Scientist: The target is bacterial small ribosomal subunit protein bS16: MVKIRLRRVGARNKPMYRVVVADARSPRDGAFIEVIGHYNPLTEPATFAIDEEKALKWLSRGAKPTNTALSLLTKAGIMEKLESVSAGKVRAAKSEKVTTTTESKSTTEESSQ

The starting antibody Fv is: VH: QVQLQESGPGLVKPSETLSLTCTVSGFSIRGKPLHWVRQAPGKGLEWLGVILNSIYTNYNTPFTSRLTISVDTSKNQFSLKLSSVTAADTAVYYCARIDPDEPEHWGQGTLVTVSS VL: EIVLTQSPDFQSVTPKEKVTITCRASQSVYDLLHWYQQKPDQSPKLLIKHASQLVSGIPSRFSGSGSGTDFTLTINSLEAEDAATYYCQQDLGDELTFGQGTKLEIK

Predicted complex (target, then binder):
């Protein structure tokens, strides 16, 4: 259906890959819906960044990551946040500016607003 | 020091369910994608699937109707169940932490024979 | 599914010789191709990650090259302990897949 997968960027020094959301039927070098991050496996340690808001949006809509994308999302703490939301949990919105969340472990705990 | 250790019955009858457990020490399995891979005698490696906590699984397509991978974070264990087995399911089964950007760790493997 | 096809299936080799093993992917896997060594009765061991990056602790006689669909593992001066089966593996696709393996034996 919808996948989170890697797309090679051209021969620039970095980043080496983009993390994208795409229809599963699209060729990997073809059309994609949205860029959500980047990944450079050539550095030691490997470097990456994922836009958390975009990633959570698509994951909550059923997007399925490939194995490498899963590893990056996990290291970014995004899969842990997704687990909290799936457990019916963890929203913090502060009254002023929105925002902070108290995360729960594997059990459900809500933070107040 | 990281260790992964497969355990379970080494002999399973046809049509029954193959059940294995991987016990992990040296790191918490919570928040780590963990894999099962098998190898039929004299054959190559075959990836079975991956699990991350209780929120993500992905199975190799031929196994989607028969395979269940589950996790028990309180015991630091994850498990494999393969239903309706035949002799073709005879293999060495490995549990593994597969991530090329991290040190990889594999169990030593356990042979499961499917025979009457 | 991304199919990885290795060549040769089997090779009998003399110590000190250069050995080349190829892996061809049915579609591009970019640089997300990795090489494993498996000795008899042992679990697989990662040698090369991301097509060409030598894993820490692996002898420098091992090297990898290629991108896209065609990849090569090279052992520059074969040693007796290199007798093993070698697998390529990709993790770009929806599922991890391994090549069928290349068995190296010492003459």
């Amino acid at each position: 259906m919808v996948k989170i997968r890697l797309r090679r960027v051209g021969a620039r020094n970095k980043p080496m890959y983009r993390v994208v959301v795409a229809d599963a039927r699209s060729p990997r070098d073809g059309a994609f819906i949205e860029v959500i991050g980047h990944y450079n496996p050539l550095t030691e340690p490997a470097t990456f960044a994922i836009d958390e808001e975009k990633a959570l949006k698509w994951l909550s809509r059923g997007a399925k990551p490939t194995n490498t994308a899963l590893s990056l999302l996990t290291k970014a703490g995004i899969m842990e946040k997704l687990e909290s939301v799936s457990a019916g949990k963890v929203r913090a919105a502060k009254s002023e500016k929105v925002t902070t969340t108290t995360e729960s472990k594997s059990t459900t705990e809500e933070s107040s607003q | 020091q990281v260790q992964l250790q497969e355990s379970g019955p080494g002999l399973v009858k046809p049509s029954e369910t193959l059940s294995l457990t991987c016990t992990v020490s040296g790191f918490s399995i919570r928040g780590k994608p963990l894999h099962w891979v098998r190898q039929a005698p004299g054959k190559g490696l075959e990836w079975l699937g991956v699990i991350l906590n209780s929120i993500y699984t992905n199975y190799n397509t031929p196994f989607t109707s028969r395979l269940t991978i589950s996790v028990d974070t309180s015991k630091n264990q994850f498990s494999l169940k393969l239903s309706s087995v035949t002799a073709a399911d005879t293999a060495v089964y490995y549990c593994a932490r597969i991530d090329p950007d991290e040190p990889e760790h594999w169990g030593q493997g356990t042979l499961v024979t499917v025979s009457s | 599914e991304i199919v990885l096809t290795q060549s040769p299936d089997f090779q009998s080799v003399t110590p000190k010789e250069k050995v080349t093993i190829t892996c061809r992917a049915s579609q591009s896997v970019y640089d997300l191709l990795h090489w494993y060594q498996q000795k008899p009765d042992q679990s697989p061991k990662l040698l090369i990650k991301h097509a060409s990056q030598l894993v820490s602790g692996i002898p420098s006689r091992f090297s990898g090259s290629g991108s896209g669909t065609d990849f090569t593992l090279t052992i520059n001066s074969l040693e007796a302990e290199d007798a093993a089966t070698y697998y390529c593996q990709q993790d770009l696709g929806d599922e991890l897949t391994f090549g069928q393996g290349t068995k190296l034996e010492i003459k």

Colleague: Every structure here, and every gain, loss or lack of change, is computed rather than measured.

Scientist: Numbering each chain sequentially, with H: for heavy, L: for light and no prefix for the target, the first variant has leucine in place of H:Pro33 and lysine in place of L:Gln53. The proline rests against Leu70, and the glutamine hydrogen-bonds to the Pro41 backbone. What happens?

Colleague: The predicted effect is positive, and this becomes the baseline. H:Leu33 touches both Leu70 and Ser71. L:Lys53 keeps the Pro41 bond, adds one to the Thr43 backbone and forms a salt bridge with Glu44. Elsewhere, H:Asp99 gains a bond to Ser71, while H:Glu102 loses its bridge to Lys75. Fuller packing and the new charge pair could each help, but their effects can't be separated.

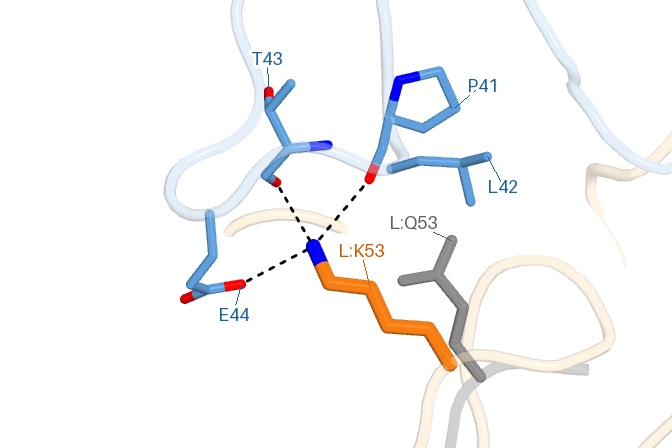
Lysine in place of L:Gln53 near Pro41, Thr43 and Glu44, with the old side chain gray, the new one orange and target residues blue. Dashes in these pictures mark polar contacts in a single prediction; the description keeps to bonds found in a majority of the models.

Scientist: What about aspartate in place of H:Leu33 and histidine in place of L:Lys53, the residues contacting Leu70, Ser71 and the Glu44 loop?

Colleague: That ranks far worse, so the baseline stays. No reliable binding arrangement emerges, leaving no contacts to read. Plausibly, a charge is unwelcome beside nonpolar Leu70, and the shorter, mostly neutral histidine is a poor partner for Glu44.

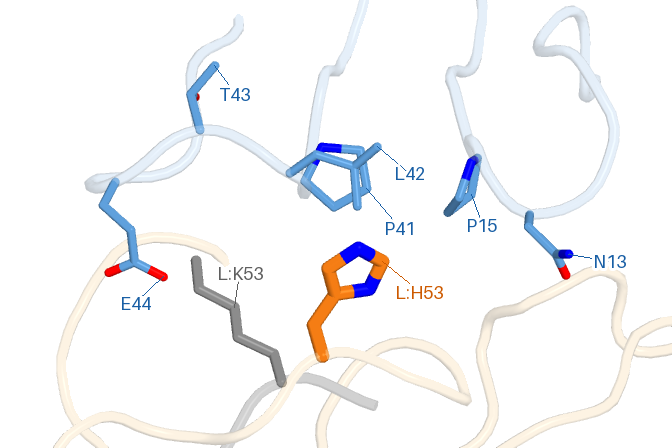
Histidine in place of L:Lys53, with Pro41, Thr43 and Glu44.

Scientist: Next is isoleucine in place of L:Leu92, which lies against Arg28, with phenylalanine in place of L:Glu95, which only grazes Asn67.

Colleague: Predicted affinity is higher, and both edits join the baseline. The new side chains touch the same partners much as before, while L:Leu32 and L:Asp91 lose some contacts with Thr68. The contacts don't explain this gain.

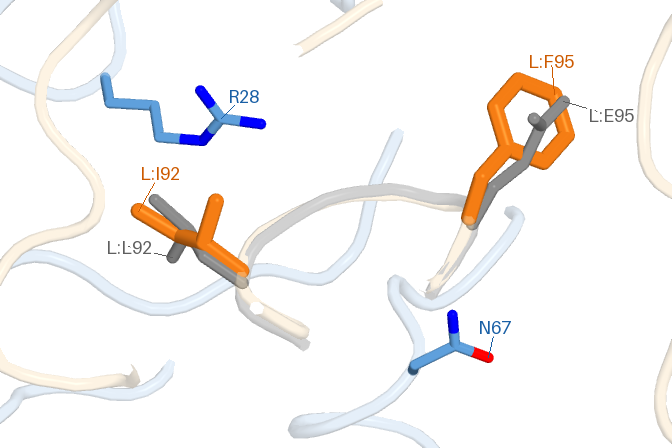
Isoleucine in place of L:Leu92 and phenylalanine in place of L:Glu95, with Arg28 and Asn67.

Scientist: How about aspartate in place of L:Tyr30 and serine in place of L:Asp91? The tyrosine nestles among Arg7, Arg8, Tyr17 and Arg28 and hydrogen-bonds to Asp29. The L:Asp91 backbone bonds to Thr68.

Colleague: The ranking is essentially unchanged, and neither edit is kept. The binder shifts, and L:Asp30 still touches Arg8 and Tyr17 while forming a salt bridge with Arg28. L:Ser91 adds hydrogen bonds to Thr68. These polar gains may offset the loss of the ring.

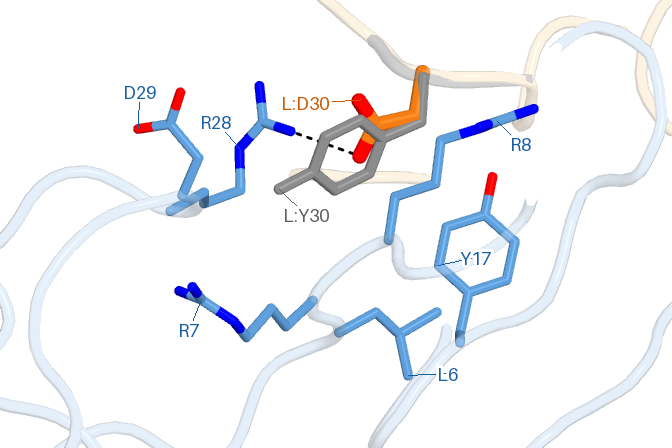
Aspartate in place of L:Tyr30, with Arg7, Arg8, Tyr17, Arg28 and Asp29.

Scientist: Suppose serine in place of L:Asp91, beside Thr68, comes with methionine in place of L:Asp31. That aspartate forms a salt bridge with Arg8, touches Pro15 and bonds to Tyr17 through backbone and side chain.

Colleague: The predicted effect is neutral, so the baseline holds. In a shifted pose, L:Met31 gives up the bridge and the side-chain bond but lies against Asn13 and Pro15. L:Ser91 again adds bonds to Thr68. It may be compensating in both variants, though neither tests it alone.

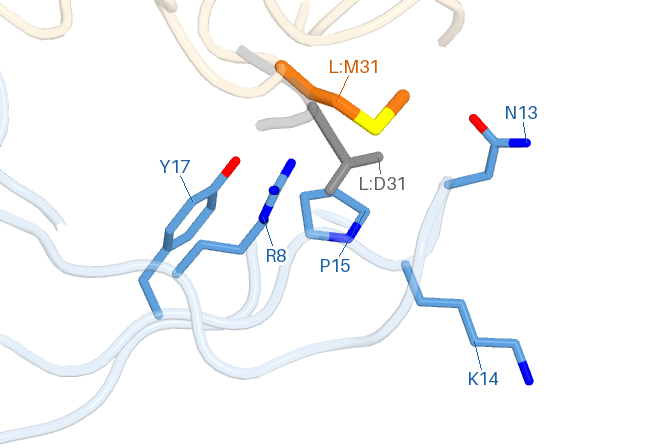
Methionine in place of L:Asp31, with Arg8, Asn13, Pro15 and Tyr17.

Scientist: Now take aspartate in place of L:Tyr30, the ring among the arginines, with serine in place of L:Gly93, which shares a backbone-to-backbone hydrogen bond with Asn67.

Colleague: This pair is computed to be unfavorable and is dropped. L:Ser93 keeps the backbone bond, but the binder moves, and L:Asp30 touches Arg8 and Tyr17 without bridging to Arg28. Perhaps losing the ring goes uncompensated this time, or serine strains a loop that suits glycine.

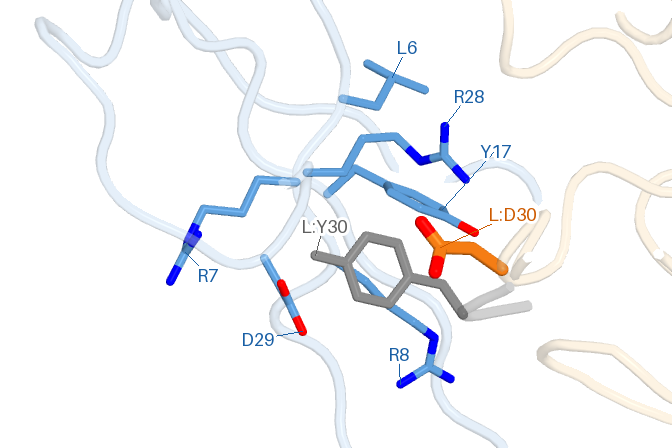
Aspartate in place of L:Tyr30, with Arg8, Tyr17, Arg28 and Asp29.

Scientist: What follows from serine in place of L:His50 and glutamine in place of L:Asp94? The histidine hydrogen-bonds to Tyr39 and leans on Pro41. The aspartate pairs with Lys3, and its backbone bonds to Asn67.

Colleague: A large predicted loss, so both are discarded. With the pose shifted, L:Ser50 misses Tyr39 and scarcely reaches Pro41. L:Gln94 retains the Asn67 bond but offers Lys3 only a hydrogen bond. Losing a fitted ring and losing a charge pair could both matter.

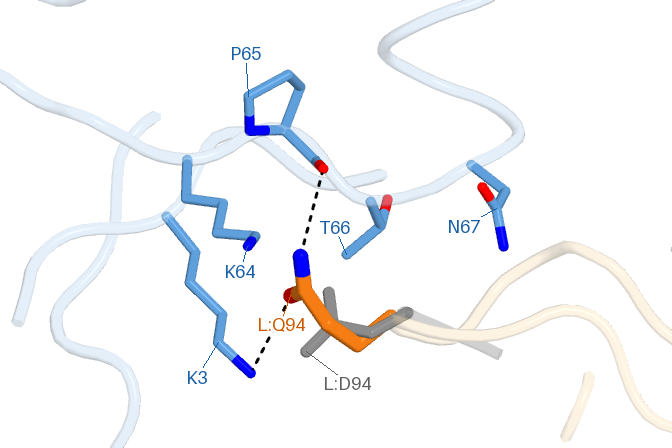
Glutamine in place of L:Asp94, with Lys3 and Asn67.

Scientist: Consider glycine in place of L:Asp31, the partner of Arg8, Pro15 and Tyr17, with lysine in place of L:Gly93, which bonds to Asn67.

Colleague: Predicted affinity is much lower, and the baseline stands. The binder can't be placed with any certainty. My inference is that glycine forfeits the Arg8 salt bridge, while lysine brings bulk and positive charge near Lys3 and Arg28.

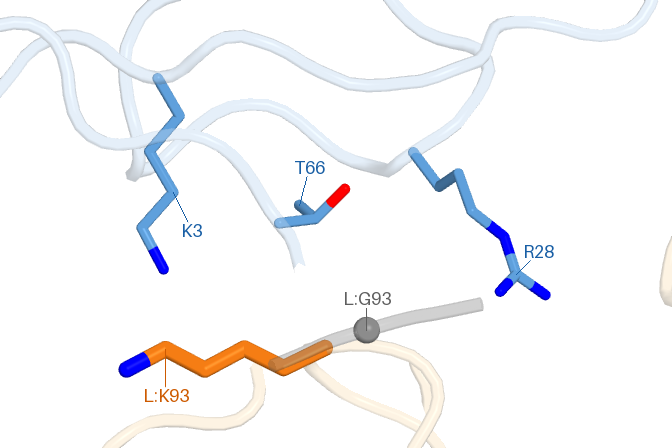
Lysine in place of L:Gly93, with Lys3, Arg28 and Thr66.

Scientist: And phenylalanine in place of H:Leu33, with tryptophan in place of L:Leu96? The first leucine meets Leu70 and Ser71, the second Asn67.

Colleague: The predicted effect is strongly negative, so both leucines stay. There is no dependable structure to inspect, but both positions face the same target helix, and large aromatic rings may crowd it.

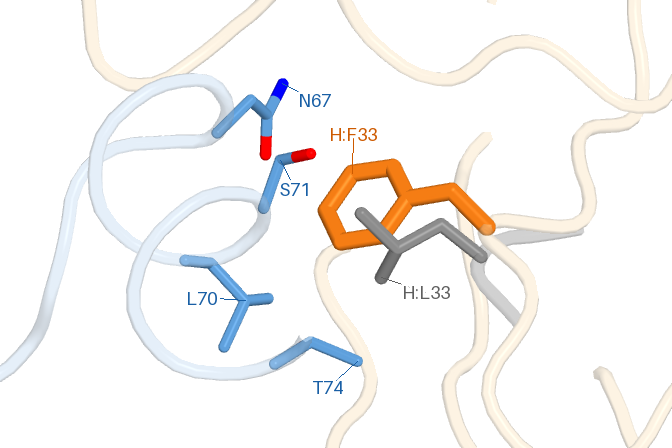
Phenylalanine in place of H:Leu33, with Asn67, Leu70, Ser71 and Thr74.

Scientist: Another variant has arginine in place of H:Ile55, which sits against Met79 and Glu83, and valine in place of L:His50, the partner of Tyr39 and Pro41.

Colleague: It ranks worse and isn't kept. The binder shifts, and H:Arg55 merely brushes Leu82, Glu83 and Ser86, forming no salt bridge despite the nearby acid. L:Val50 touches Pro41 but cannot bond to Tyr39. Either the lost Met79 packing or the missing bond could be responsible.

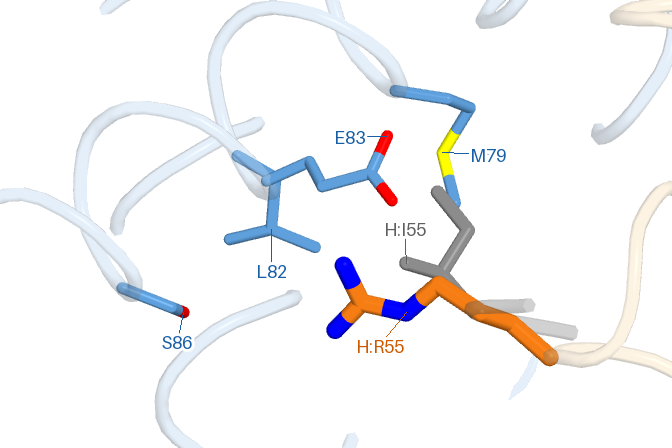
Arginine in place of H:Ile55, with Met79, Leu82, Glu83 and Ser86.

Scientist: What of glycine in place of H:Leu33 and asparagine in place of H:Asp99? The leucine covers Leu70 and Ser71, while the aspartate bonds to Ser71 and forms a salt bridge with Lys75.

Colleague: That is computed to be highly unfavorable, and the baseline remains. No trustworthy pose results. Glycine removes the packing side chain and asparagine removes the charge, which probably loosens the modelled hold on that helix.

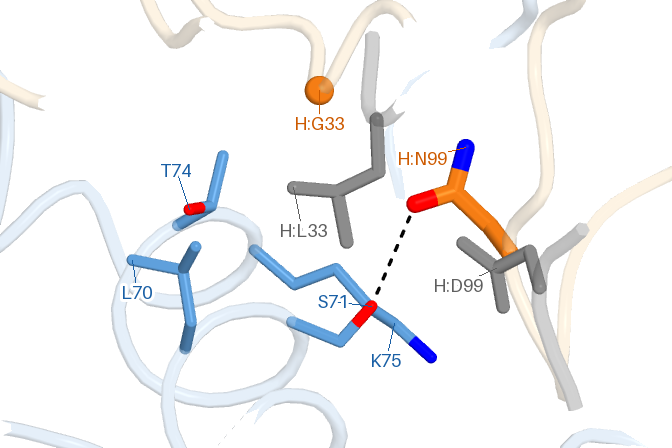
Asparagine in place of H:Asp99 and glycine in place of H:Leu33, with Leu70, Ser71 and Lys75.

Scientist: How does threonine in place of L:Tyr30 fare with isoleucine in place of L:Asp31? Both old residues engage Arg8 and Tyr17, among others.

Colleague: Predicted affinity is lower, so neither carries forward. In the shifted complex, L:Thr30 touches Arg8 and bonds to Tyr17 but doesn't reach Arg7, Arg28 or Asp29. L:Ile31 meets Pro15 and Leu42. That nonpolar contact apparently can't repay the loss of both ring and salt bridge.

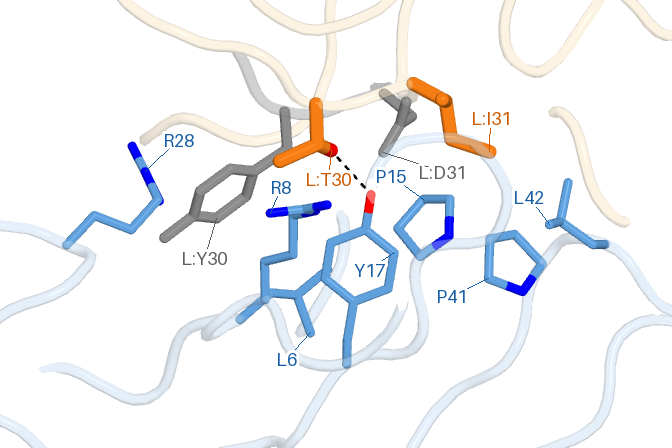
Threonine in place of L:Tyr30 and isoleucine in place of L:Asp31, with Arg8, Pro15, Tyr17 and Leu42.

Scientist: Then there is arginine in place of H:Ile55, the contact for Met79 and Glu83, with glutamine in place of L:Gly93, the backbone partner of Asn67.

Colleague: The predicted loss is large, and the variant is set aside. H:Arg55 again makes only glancing contact. L:Gln93 loses the backbone bond and just skims Arg28, Thr66 and Asn67. Serine, lysine and glutamine here have all accompanied losses, suggesting that glycine fits best, although each came with another edit.

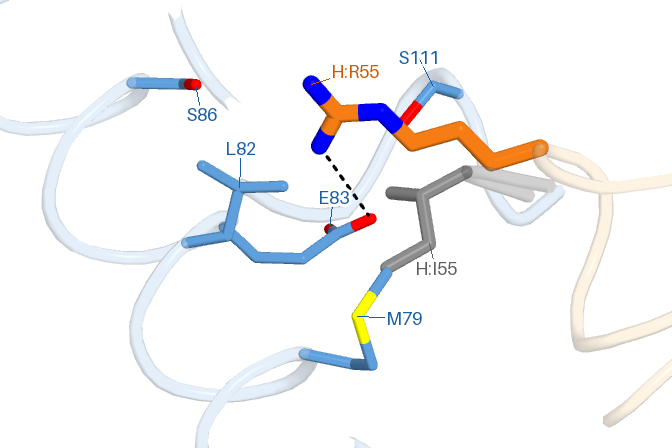
Arginine in place of H:Ile55, near Met79, Leu82, Glu83 and Ser86.

Scientist: What happens with leucine in place of L:Ser28, which hardly contacts Arg28, and leucine in place of L:His50, beside Tyr39 and Pro41?

Colleague: The predicted effect is negative, leaving the baseline as it is. L:Leu28 meets Asp29, and L:Leu50 keeps Pro41 but lacks the Tyr39 bond. As the binder shifts, it gains contacts with Ser71 and Lys75, yet L:Tyr30 loses its bond to Asp29 and L:Lys53 its bond to Pro41. The lost hydrogen bonds may outweigh the additions.

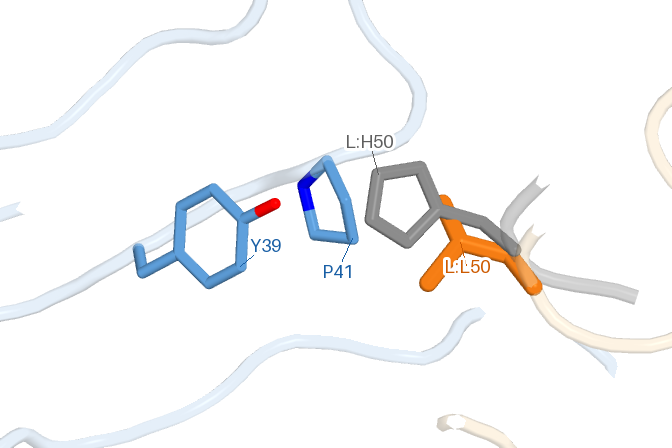
Leucine in place of L:His50, with Tyr39 and Pro41.

Scientist: Take lysine in place of L:Tyr30, which contacts Tyr17, Asp29 and the arginines, with glutamine in place of L:Leu96, which rests on Asn67.

Colleague: It ranks much worse and is dropped. The pose is too uncertain to assign contacts. Lysine would likely be repelled by Arg7, Arg8 and Arg28, and glutamine may pack less well than leucine.

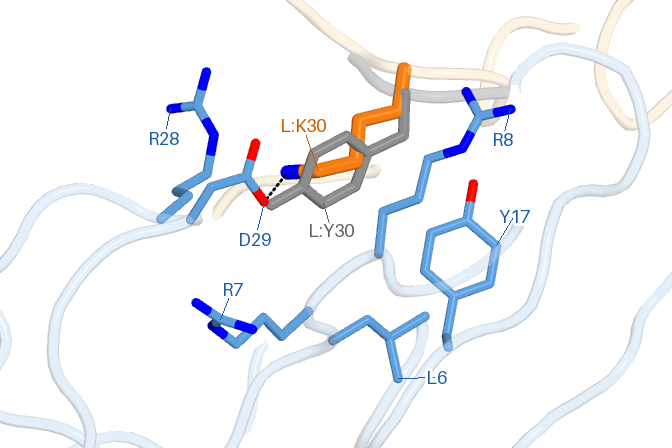
Lysine in place of L:Tyr30, with Arg7, Arg8, Tyr17 and Arg28.

Scientist: And phenylalanine in place of L:Tyr30, which bonds to Asp29 from among the arginines, with isoleucine in place of L:Asp31, which bridges to Arg8?

Colleague: The pair is computed to be very unfavorable and isn't adopted. The pose moves, and L:Phe30 touches only Arg8 and Tyr17. L:Ile31 keeps the backbone bond to Tyr17 and lies against Tyr17, Pro41 and Leu42. A ring alone seems insufficient once the hydroxyl and neighboring charge are gone, though the contacts don't explain why the loss exceeds that with threonine.

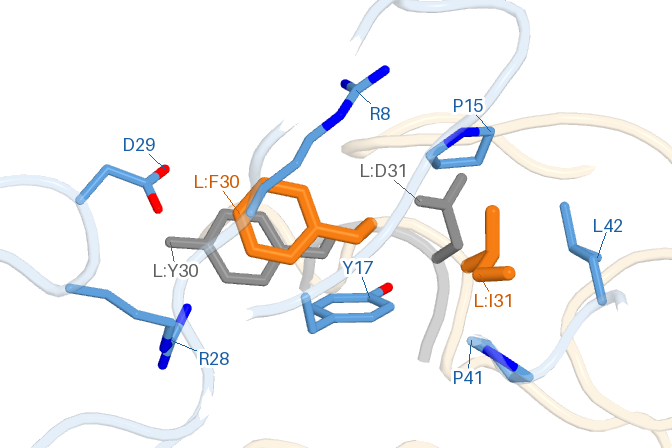
Phenylalanine in place of L:Tyr30 and isoleucine in place of L:Asp31, with Arg8, Tyr17, Asp29, Pro41 and Leu42.

Scientist: Which design is best overall?

Colleague: The third variant, carrying H:Leu33, L:Lys53, L:Ile92 and L:Phe95. It ranks far better than the start, and its interface is predicted with confidence. Its sequence is: VH: QVQLQESGPGLVKPSETLSLTCTVSGFSIRGKLLHWVRQAPGKGLEWLGVILNSIYTNYNTPFTSRLTISVDTSKNQFSLKLSSVTAADTAVYYCARIDPDEPEHWGQGTLVTVSS VL: EIVLTQSPDFQSVTPKEKVTITCRASQSVYDLLHWYQQKPDQSPKLLIKHASKLVSGIPSRFSGSGSGTDFTLTINSLEAEDAATYYCQQDIGDFLTFGQGTKLEIK

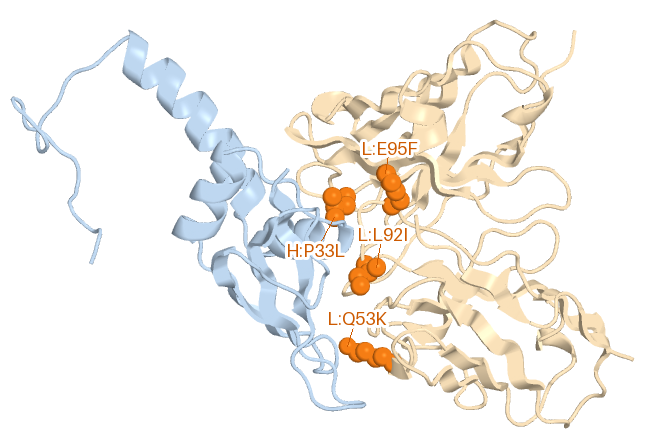
The whole final complex, with the target pale blue, the binder pale orange and side chains that differ from the start as orange spheres.

Scientist: So what does this target want from a binder?

Colleague: The edits came in pairs, so preferences at single positions are inferred. Along the target's helices, the predictions favor medium-sized nonpolar side chains, with H:Leu33 on Leu70, H:Ile55 on Met79 and L:Leu96 on Asn67. They also favor complementary charges: L:Asp31 for Arg8, L:Asp94 for Lys3, H:Asp99 for Lys75 and L:Lys53 for Glu44. Rings that both pack and hydrogen-bond do well, as L:Tyr30 does beside Asp29 and L:His50 beside Tyr39, while L:Gly93 suits the close backbone approach to Asn67. Replacing L:Tyr30 or L:Asp31 breaks even only in the variants carrying L:Ser91.

The predictions argue against positive charge near the arginines, side chains replacing L:Gly93, arginine replacing H:Ile55, and glycine, aspartate or phenylalanine replacing H:Leu33. They also discourage trading the light chain's polar contacts for nonpolar packing, which never brings a predicted gain here.